# Mutational analysis of a minibinder against a Frankiaceae cupin

A phenylalanine on a β-strand, surrounded by leucines and other aromatic rings, marks the site studied here on the Cupin 2 conserved barrel domain protein from Frankiaceae. All structures and outcomes below come from computation, and no affinity has been measured.

Target sequence: MAATFTDTNELGWEEVPDAWRGKSAEGEPGVRFKRFQTGSPIVPLAMLVEYEPGHHEREHSHPESEFFFMLEGEMRVLDQSVVPGTLVFLAARSSYSIMTGTAGARFLRLQHAS

Starting binder, 64 residues: MDKASLKQAARALAEFYEKTRAEGGSPEIQEVLQLAASFARVLLQLDPSLERAQEIVRRWEADQ

Backbone model:
Amino acid sequence: MAATFTDTNELGWEEVPDAWRGKSAEGEPGVRFKRFQTGSPIVPLAMLVEYEPGHHEREHSHPESEFFFMLEGEMRVLDQSVVPGTLVFLAARSSYSIMTGTAGARFLRLQHAS
Amino acid sequence: MDKASLKQAARALAEFYEKTRAEGGSPEIQEVLQLAASFARVLLQLDPSLERAQEIVRRWEADQ
């Protein structure tokens, strides 16, 4: 398999539909993302995610394990402050909520496809 | 996204990978290691020079 390079500046932003999670009160969701593809036999969901300042997601769970790696801003996950440089692993089916601070949050997210 | 942040991610992921690999070969652990190796490949898409991410992928592939 040859190497693949991705410049996130060339990817378009996508918005998360309101029906899939909590959102801020406005017409635009407080969450947007840019999606990657790794290629090869395994193609997990991988994205750069941005939350607006004050974004809040109520307690929820996913059937798949996932990683977050915090890049910018501040948020709390599982009662822990998540600052830039923090790697978070969330096991399959664990429940968690997310709150962002006044700077919003930007992080890498990777999730198994089920 | 700056190179220092990606280097931090690769290091943190490699440390996570080592600890998880030491827990054994159960199917649940193998699923976590597979996801970590996939994350390492994503980091290499963003910066192919990340040595710690290269290590993760090499170890995962060797174990297959």

That phenylalanine is target Phe67. The binder lays two helices over it, with helix 1 also covering target Phe69, Leu87 and Phe89, and helix 2 running from target His112 past Leu110 and Phe36 to Thr6. All mutations are in the binder. Each mutant is built from and compared with the template, meaning the best design so far.

## 1. Met1 to Ser

Changing Met1 to Ser is predicted to impair binding. At the binder's N-terminus, methionine rests against target Leu71 and Leu108, whereas serine finds no lasting partner, probably because it is too short and polar for this patch. A backbone hydrogen bond from binder Glu31 to target His112 also disappears. The starting design remains the template.

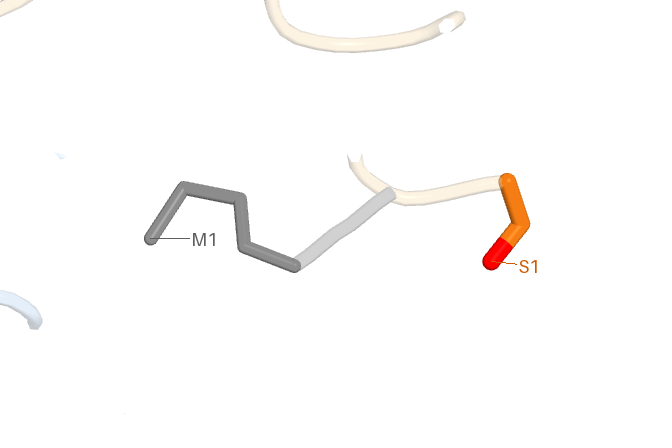
Met1 (gray) to Ser (orange), with the old binder overlaid on the new pose and no target residue (otherwise blue) near enough to draw. Throughout, dashed lines are the polar contacts of just the one model drawn; a bond that most other predictions lack is treated as absent in the text.

## 2. Leu13 to Glu and Phe16 to Met

With Leu13 to Glu and Phe16 to Met, predicted binding is much weaker. Both original helix 1 residues cover target Phe67 and Leu87, and the phenylalanine also reaches target Phe89. The mutant cannot be placed reliably. Burying a carboxylate and removing a ring could each be costly, but their effects are not separated.

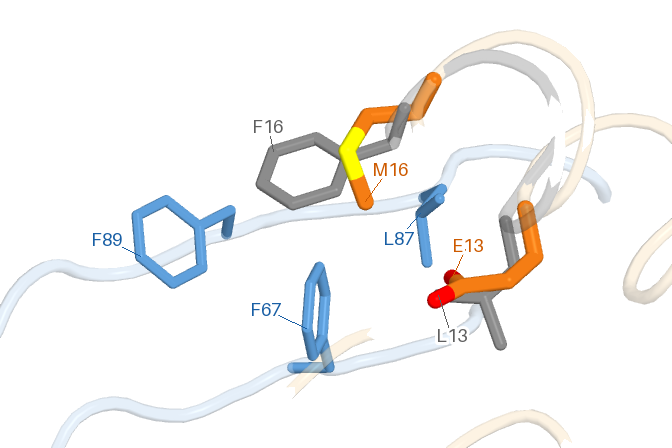
Leu13 to Glu and Phe16 to Met, beside target Phe67, Leu87 and Phe89.

## 3. Met1 to Ile and Phe39 to Ala

The mutant combining Met1 to Ile and Phe39 to Ala comes out ahead in the prediction. Isoleucine retains target Leu71 and Leu108 and adds Leu48. In helix 2, the phenylalanine meets target Phe67, Leu108 and Leu110, while alanine meets Phe67 and Phe69.

Nearby contacts rearrange: binder Leu13 gains target Phe69, for example, while binder Ala12 loses target Leu87. A branched side chain may suit the leucine cluster, and alanine may let the helix settle closer, although neither can be credited alone. Both mutations enter the template.

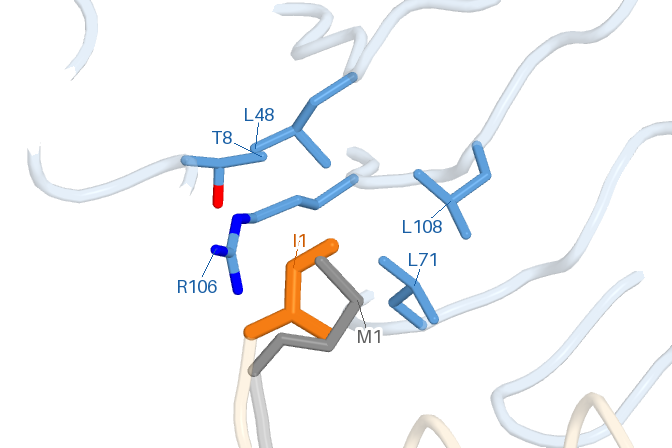
Met1 to Ile among target Thr8, Leu48, Leu71, Arg106 and Leu108.

## 4. Leu6 to Pro and Ala36 to Ser

Pairing Leu6 to Pro with Ala36 to Ser is computed to be highly unfavorable. In the template these residues only graze target Leu108 and Phe67, respectively, yet the mutant has no dependable binding mode. Proline may disrupt helix 1, and a hydroxyl on helix 2 may sit poorly beside an aromatic ring.

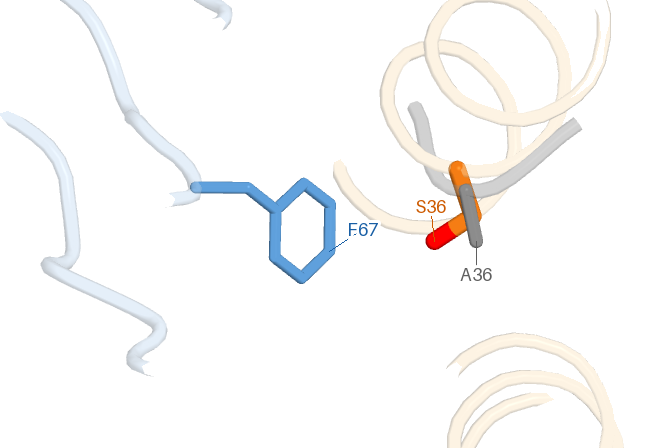
Ala36 to Ser next to target Phe67.

## 5. Leu13 to Met and Pro48 to Arg

Leu13 to Met together with Pro48 to Arg gives weaker predicted binding. Methionine keeps target Phe67 but trades Phe69 for Leu87. In the loop after helix 2, arginine touches target Phe5 as proline does. Binder Leu43 also loses target Phe69, and binder Ile1 loses target Leu108, suggesting looser hydrophobic packing. Neither mutation is kept.

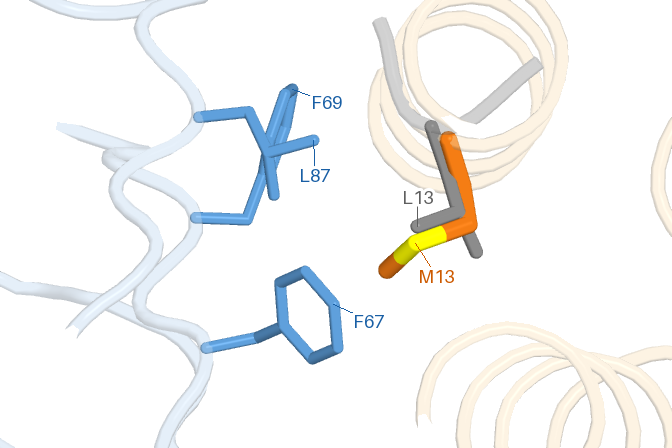
Leu13 to Met with target Phe67, Phe69 and Leu87.

## 6. Phe16 to Ile

Phe16 to Ile is predicted to impair binding severely. The helix 1 ring spans target Phe67, Leu87 and Phe89, and without it the model finds no convincing complex. Hydrophobicity alone seems insufficient here: isoleucine lacks the reach and flat face of a ring, and its β-branching is less suited to a helix.

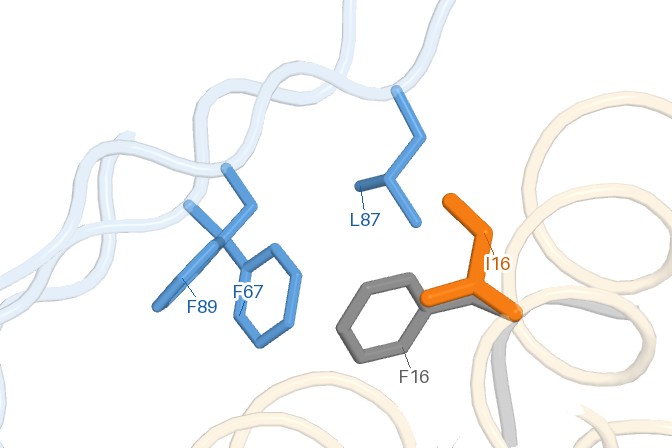
Phe16 to Ile facing target Phe67, Leu87 and Phe89.

## 7. Gln45 to Ser and Pro48 to Tyr

Carrying Gln45 to Ser and Pro48 to Tyr, this mutant falls far behind in the prediction. Binder Gln45, late in helix 2, forms a backbone-to-backbone hydrogen bond with target Thr6, and binder Pro48 lies against target Phe5. Serine and tyrosine merely brush target Thr4 and Phe5, and the binder shifts. Because the lost bond involves only backbone atoms, the pair probably alters local geometry.

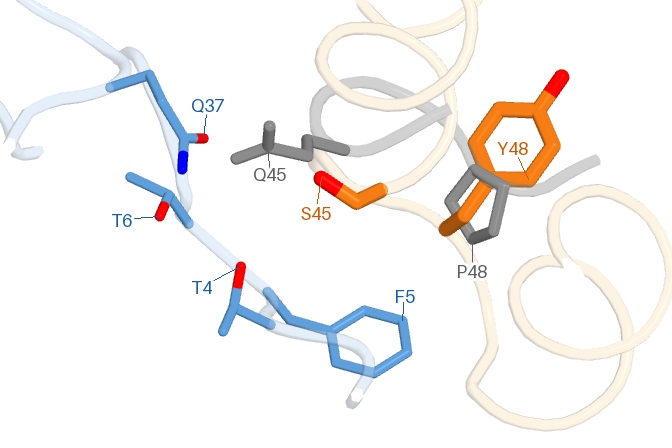
Gln45 to Ser and Pro48 to Tyr near target Thr4, Phe5, Thr6 and Gln37.

## 8. Ala36 to Met

Ala36 to Met makes predicted binding far weaker. Alanine only skims target Phe67, and the methionine mutant cannot be positioned with confidence. The light contact may reflect a tight space between helix 2 and the target ring, with no room for a long side chain.

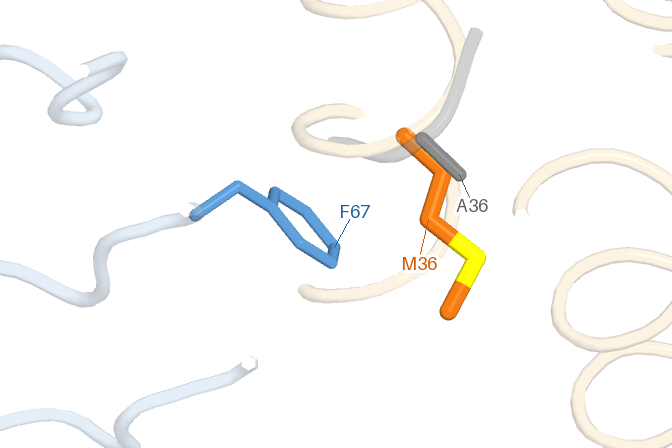
Ala36 to Met beside target Phe67.

## 9. Ala36 to Arg and Val42 to Thr

Together, Ala36 to Arg and Val42 to Thr are computed to be strongly unfavorable. The alanine borders target Phe67, and the valine, further along helix 2, sits against target Phe36, Pro44 and Leu110. No reliable complex emerges for the mutant. Arginine brings bulk and charge, and threonine a hydroxyl, to nonpolar surroundings, so either could contribute.

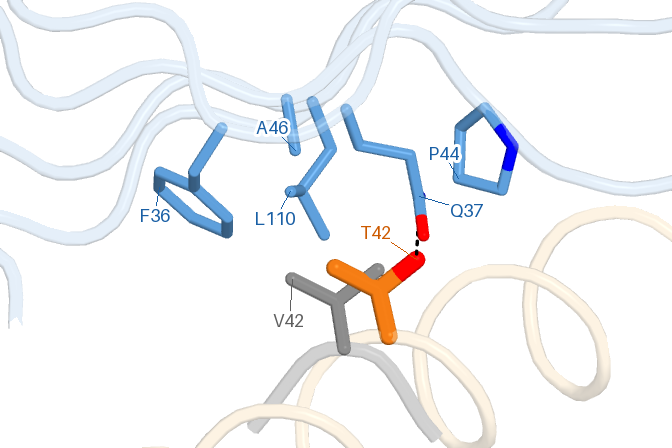
Val42 to Thr with target Phe36, Gln37, Pro44, Ala46 and Leu110.

## 10. Leu13 to Met

On its own, Leu13 to Met comes out behind in the prediction. As in mutant 5, the side chain exchanges target Phe69 for Leu87, and binder Leu43 loses target Phe69 too. Binder Gln8 picks up that ring, apparently without compensating. This mutation thus suffices for a predicted loss, perhaps because branched leucine fits better between target Phe67 and Phe69.

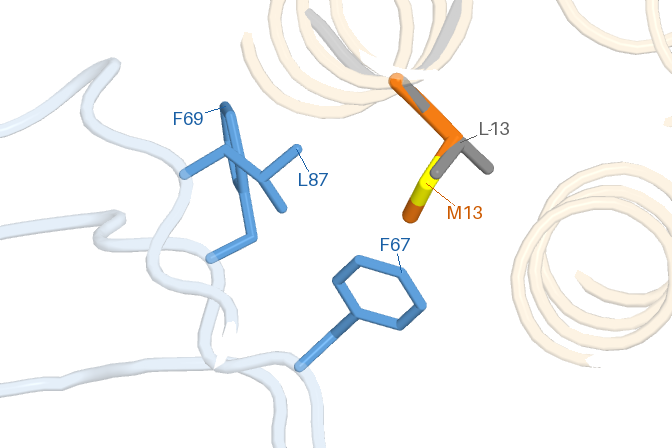
Leu13 to Met beside target Phe67, Phe69 and Leu87.

## 11. Ala39 to Leu and Val42 to Ile

After Ala39 to Leu and Val42 to Ile, predicted binding is much weaker. Leucine keeps target Phe67 but contacts Leu110 in place of Phe69, while isoleucine keeps target Phe36 and Leu110 but loses Pro44. The binder moves, and its Ile1 leaves target Leu48 and Leu108. The combined bulk under helix 2 plausibly unseats it.

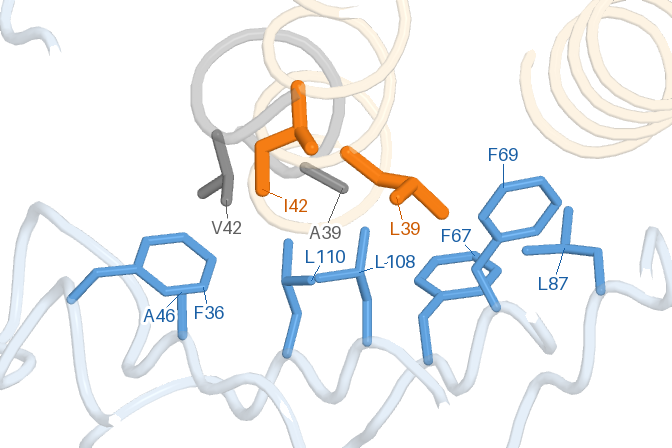
Ala39 to Leu and Val42 to Ile amid target residues including Phe36, Phe67, Phe69 and Leu110.

## 12. Leu35 to Phe

Leu35 to Phe is predicted to improve binding. In the template this helix 2 leucine touches target Phe89 and His112. Phenylalanine keeps both and extends to target Ser65, Glu66, Phe67, Leu110 and Gln111. Binder Glu31 gains a hydrogen bond to target His112 and binder Ala36 settles onto target Phe67, though binder Val42 loses target Pro44. The broad ring appears to fill space that leucine leaves open, and this mutant becomes the template.

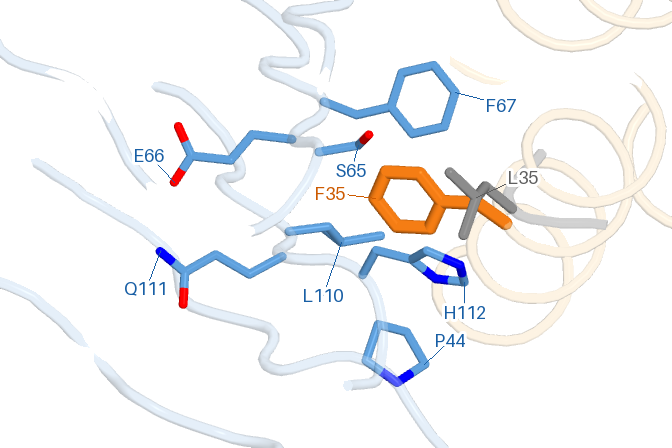
Leu35 to Phe with target Pro44, Ser65, Glu66, Phe67, Leu110, Gln111 and His112.

## 13. Ala36 to Leu and Pro48 to Gln

Ala36 to Leu with Pro48 to Gln lands far behind in the prediction. The two positions still touch target Phe67 and Phe5, respectively. However, binder Leu13 loses target Phe67 and Phe69, and binder Glu31 loses its hydrogen bond to target His112. Leucine may act as a wedge, consistent with mutant 8, although glutamine could share responsibility.

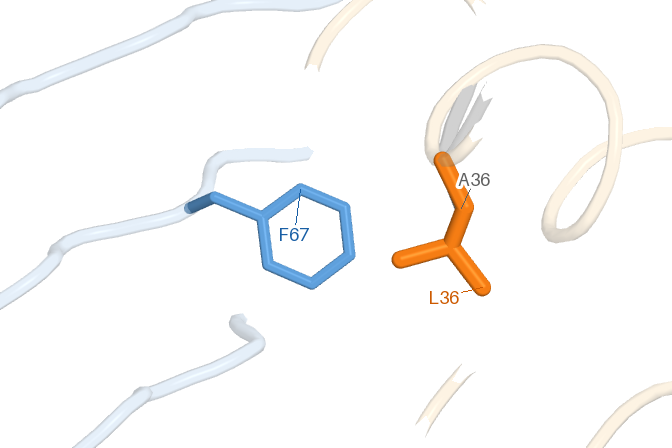
Ala36 to Leu next to target Phe67.

## 14. Leu44 to Gly and Leu46 to Trp

Introducing Leu44 to Gly and Leu46 to Trp is computed to be very unfavorable. Glycine gives up a marginal contact with target Phe5, while tryptophan retains target Phe36 and Leu108 but loses Thr6. Binder Ile1 also parts from target Leu48 and Leu108. Glycine may loosen the end of helix 2, and the large indole may crowd the binder's N-terminus.

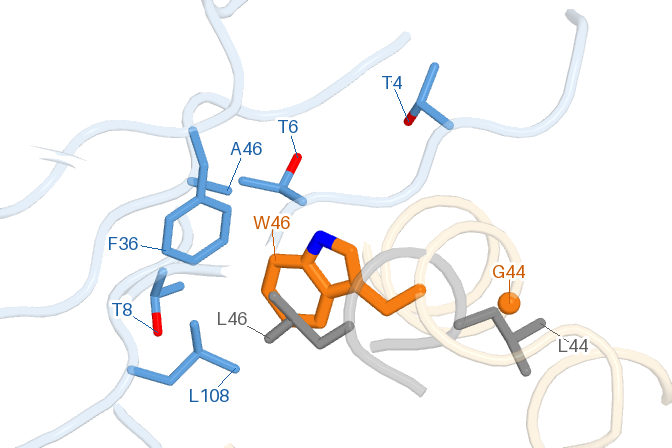
Leu44 to Gly and Leu46 to Trp near target residues including Thr6, Phe36 and Leu108.

## 15. Glu15 to Arg

Glu15 to Arg leaves predicted binding essentially unchanged. Neither side chain steadily engages the target, so this helix 1 position probably faces solvent, where a charge reversal matters little. Contacts added elsewhere, such as binder Ala39 with target Phe69, bring no clear benefit, and the template is retained.

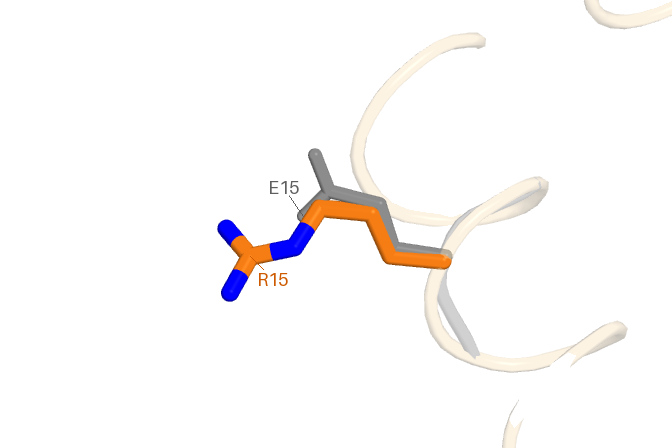
Glu15 to Arg, with no target residue close enough to draw.

## 16. Ala4 to Glu

Ala4 to Glu is computed to be about neutral. This position early in helix 1 makes no persistent target contact before or after, so the added charge presumably stays in water. The mutation is not carried forward.

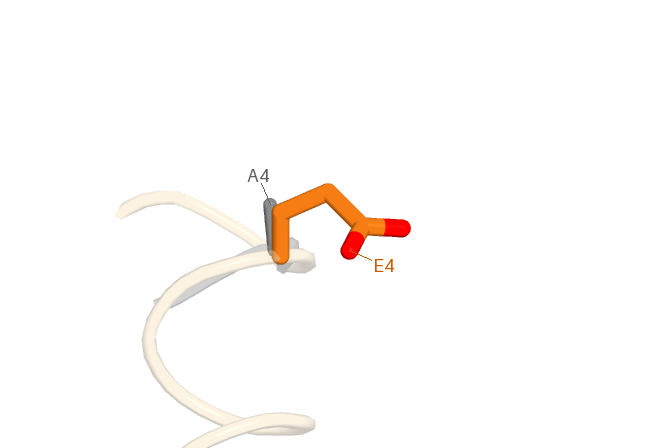
Ala4 to Glu, with no target residue within drawing range.

## 17. Phe16 to Tyr

Phe16 to Tyr comes out roughly level in the prediction. Tyrosine covers target Phe67, Leu87 and Phe89 just as phenylalanine does. Set against isoleucine in mutant 6, this suggests that the aromatic ring matters and an added hydroxyl is tolerated. The template keeps phenylalanine.

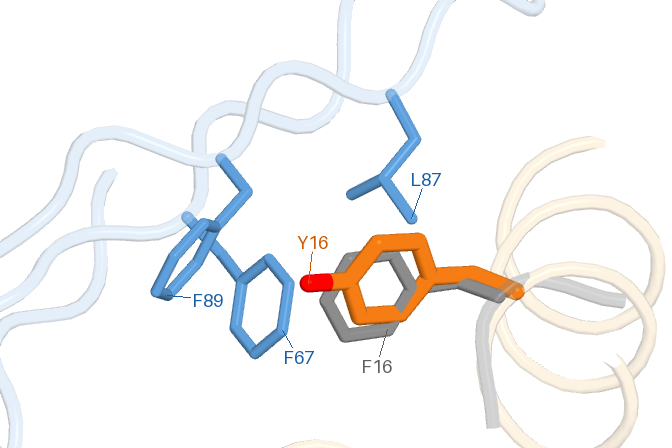
Phe16 to Tyr against target Phe67, Leu87 and Phe89.

## The final design and what the target favors

The best design is mutant 12, which carries Met1 to Ile, Leu35 to Phe and Phe39 to Ala. Its interface is modelled with confidence, and its predicted binding is far stronger than that of the starting design.

Final sequence: IDKASLKQAARALAEFYEKTRAEGGSPEIQEVLQFAASAARVLLQLDPSLERAQEIVRRWEADQ

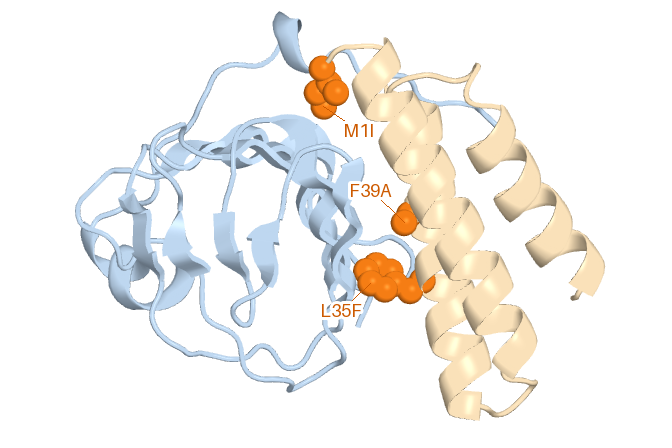
The final complex, with the target pale blue, the binder pale orange and the side chains that differ from the start as orange spheres.

The predictions favor a hydrophobic face with large and small side chains matched to the surface around target Phe67. On helix 1, they favor an aromatic ring at binder position 16 and leucine over methionine at 13. On helix 2, they favor phenylalanine at 35, reaching from target Phe67 to His112, beside small residues at 36 and 39. Binder position 1 suits a hydrophobic side chain against target Leu48, Leu71 and Leu108, although the gain with Ile1 is seen only together with Ala39.

At the edges, the favored design keeps binder Val42 and Leu46 on target Phe36, binder Pro48 on target Phe5, and hydrogen bonds from binder Glu31 to target His112 and from the binder Gln45 backbone to target Thr6. Binder positions 42, 45, 46 and 48 change only in double mutants, so their individual needs are less certain. Binder positions 4 and 15 tolerate the charged replacements tried.

The predictions argue against extra bulk at binder position 36, losing the ring at 16 and a small polar residue at 1. More tentatively, they disfavor charge within the hydrophobic face, proline or glycine inside the helices, and enlarging positions 39 and 42 together.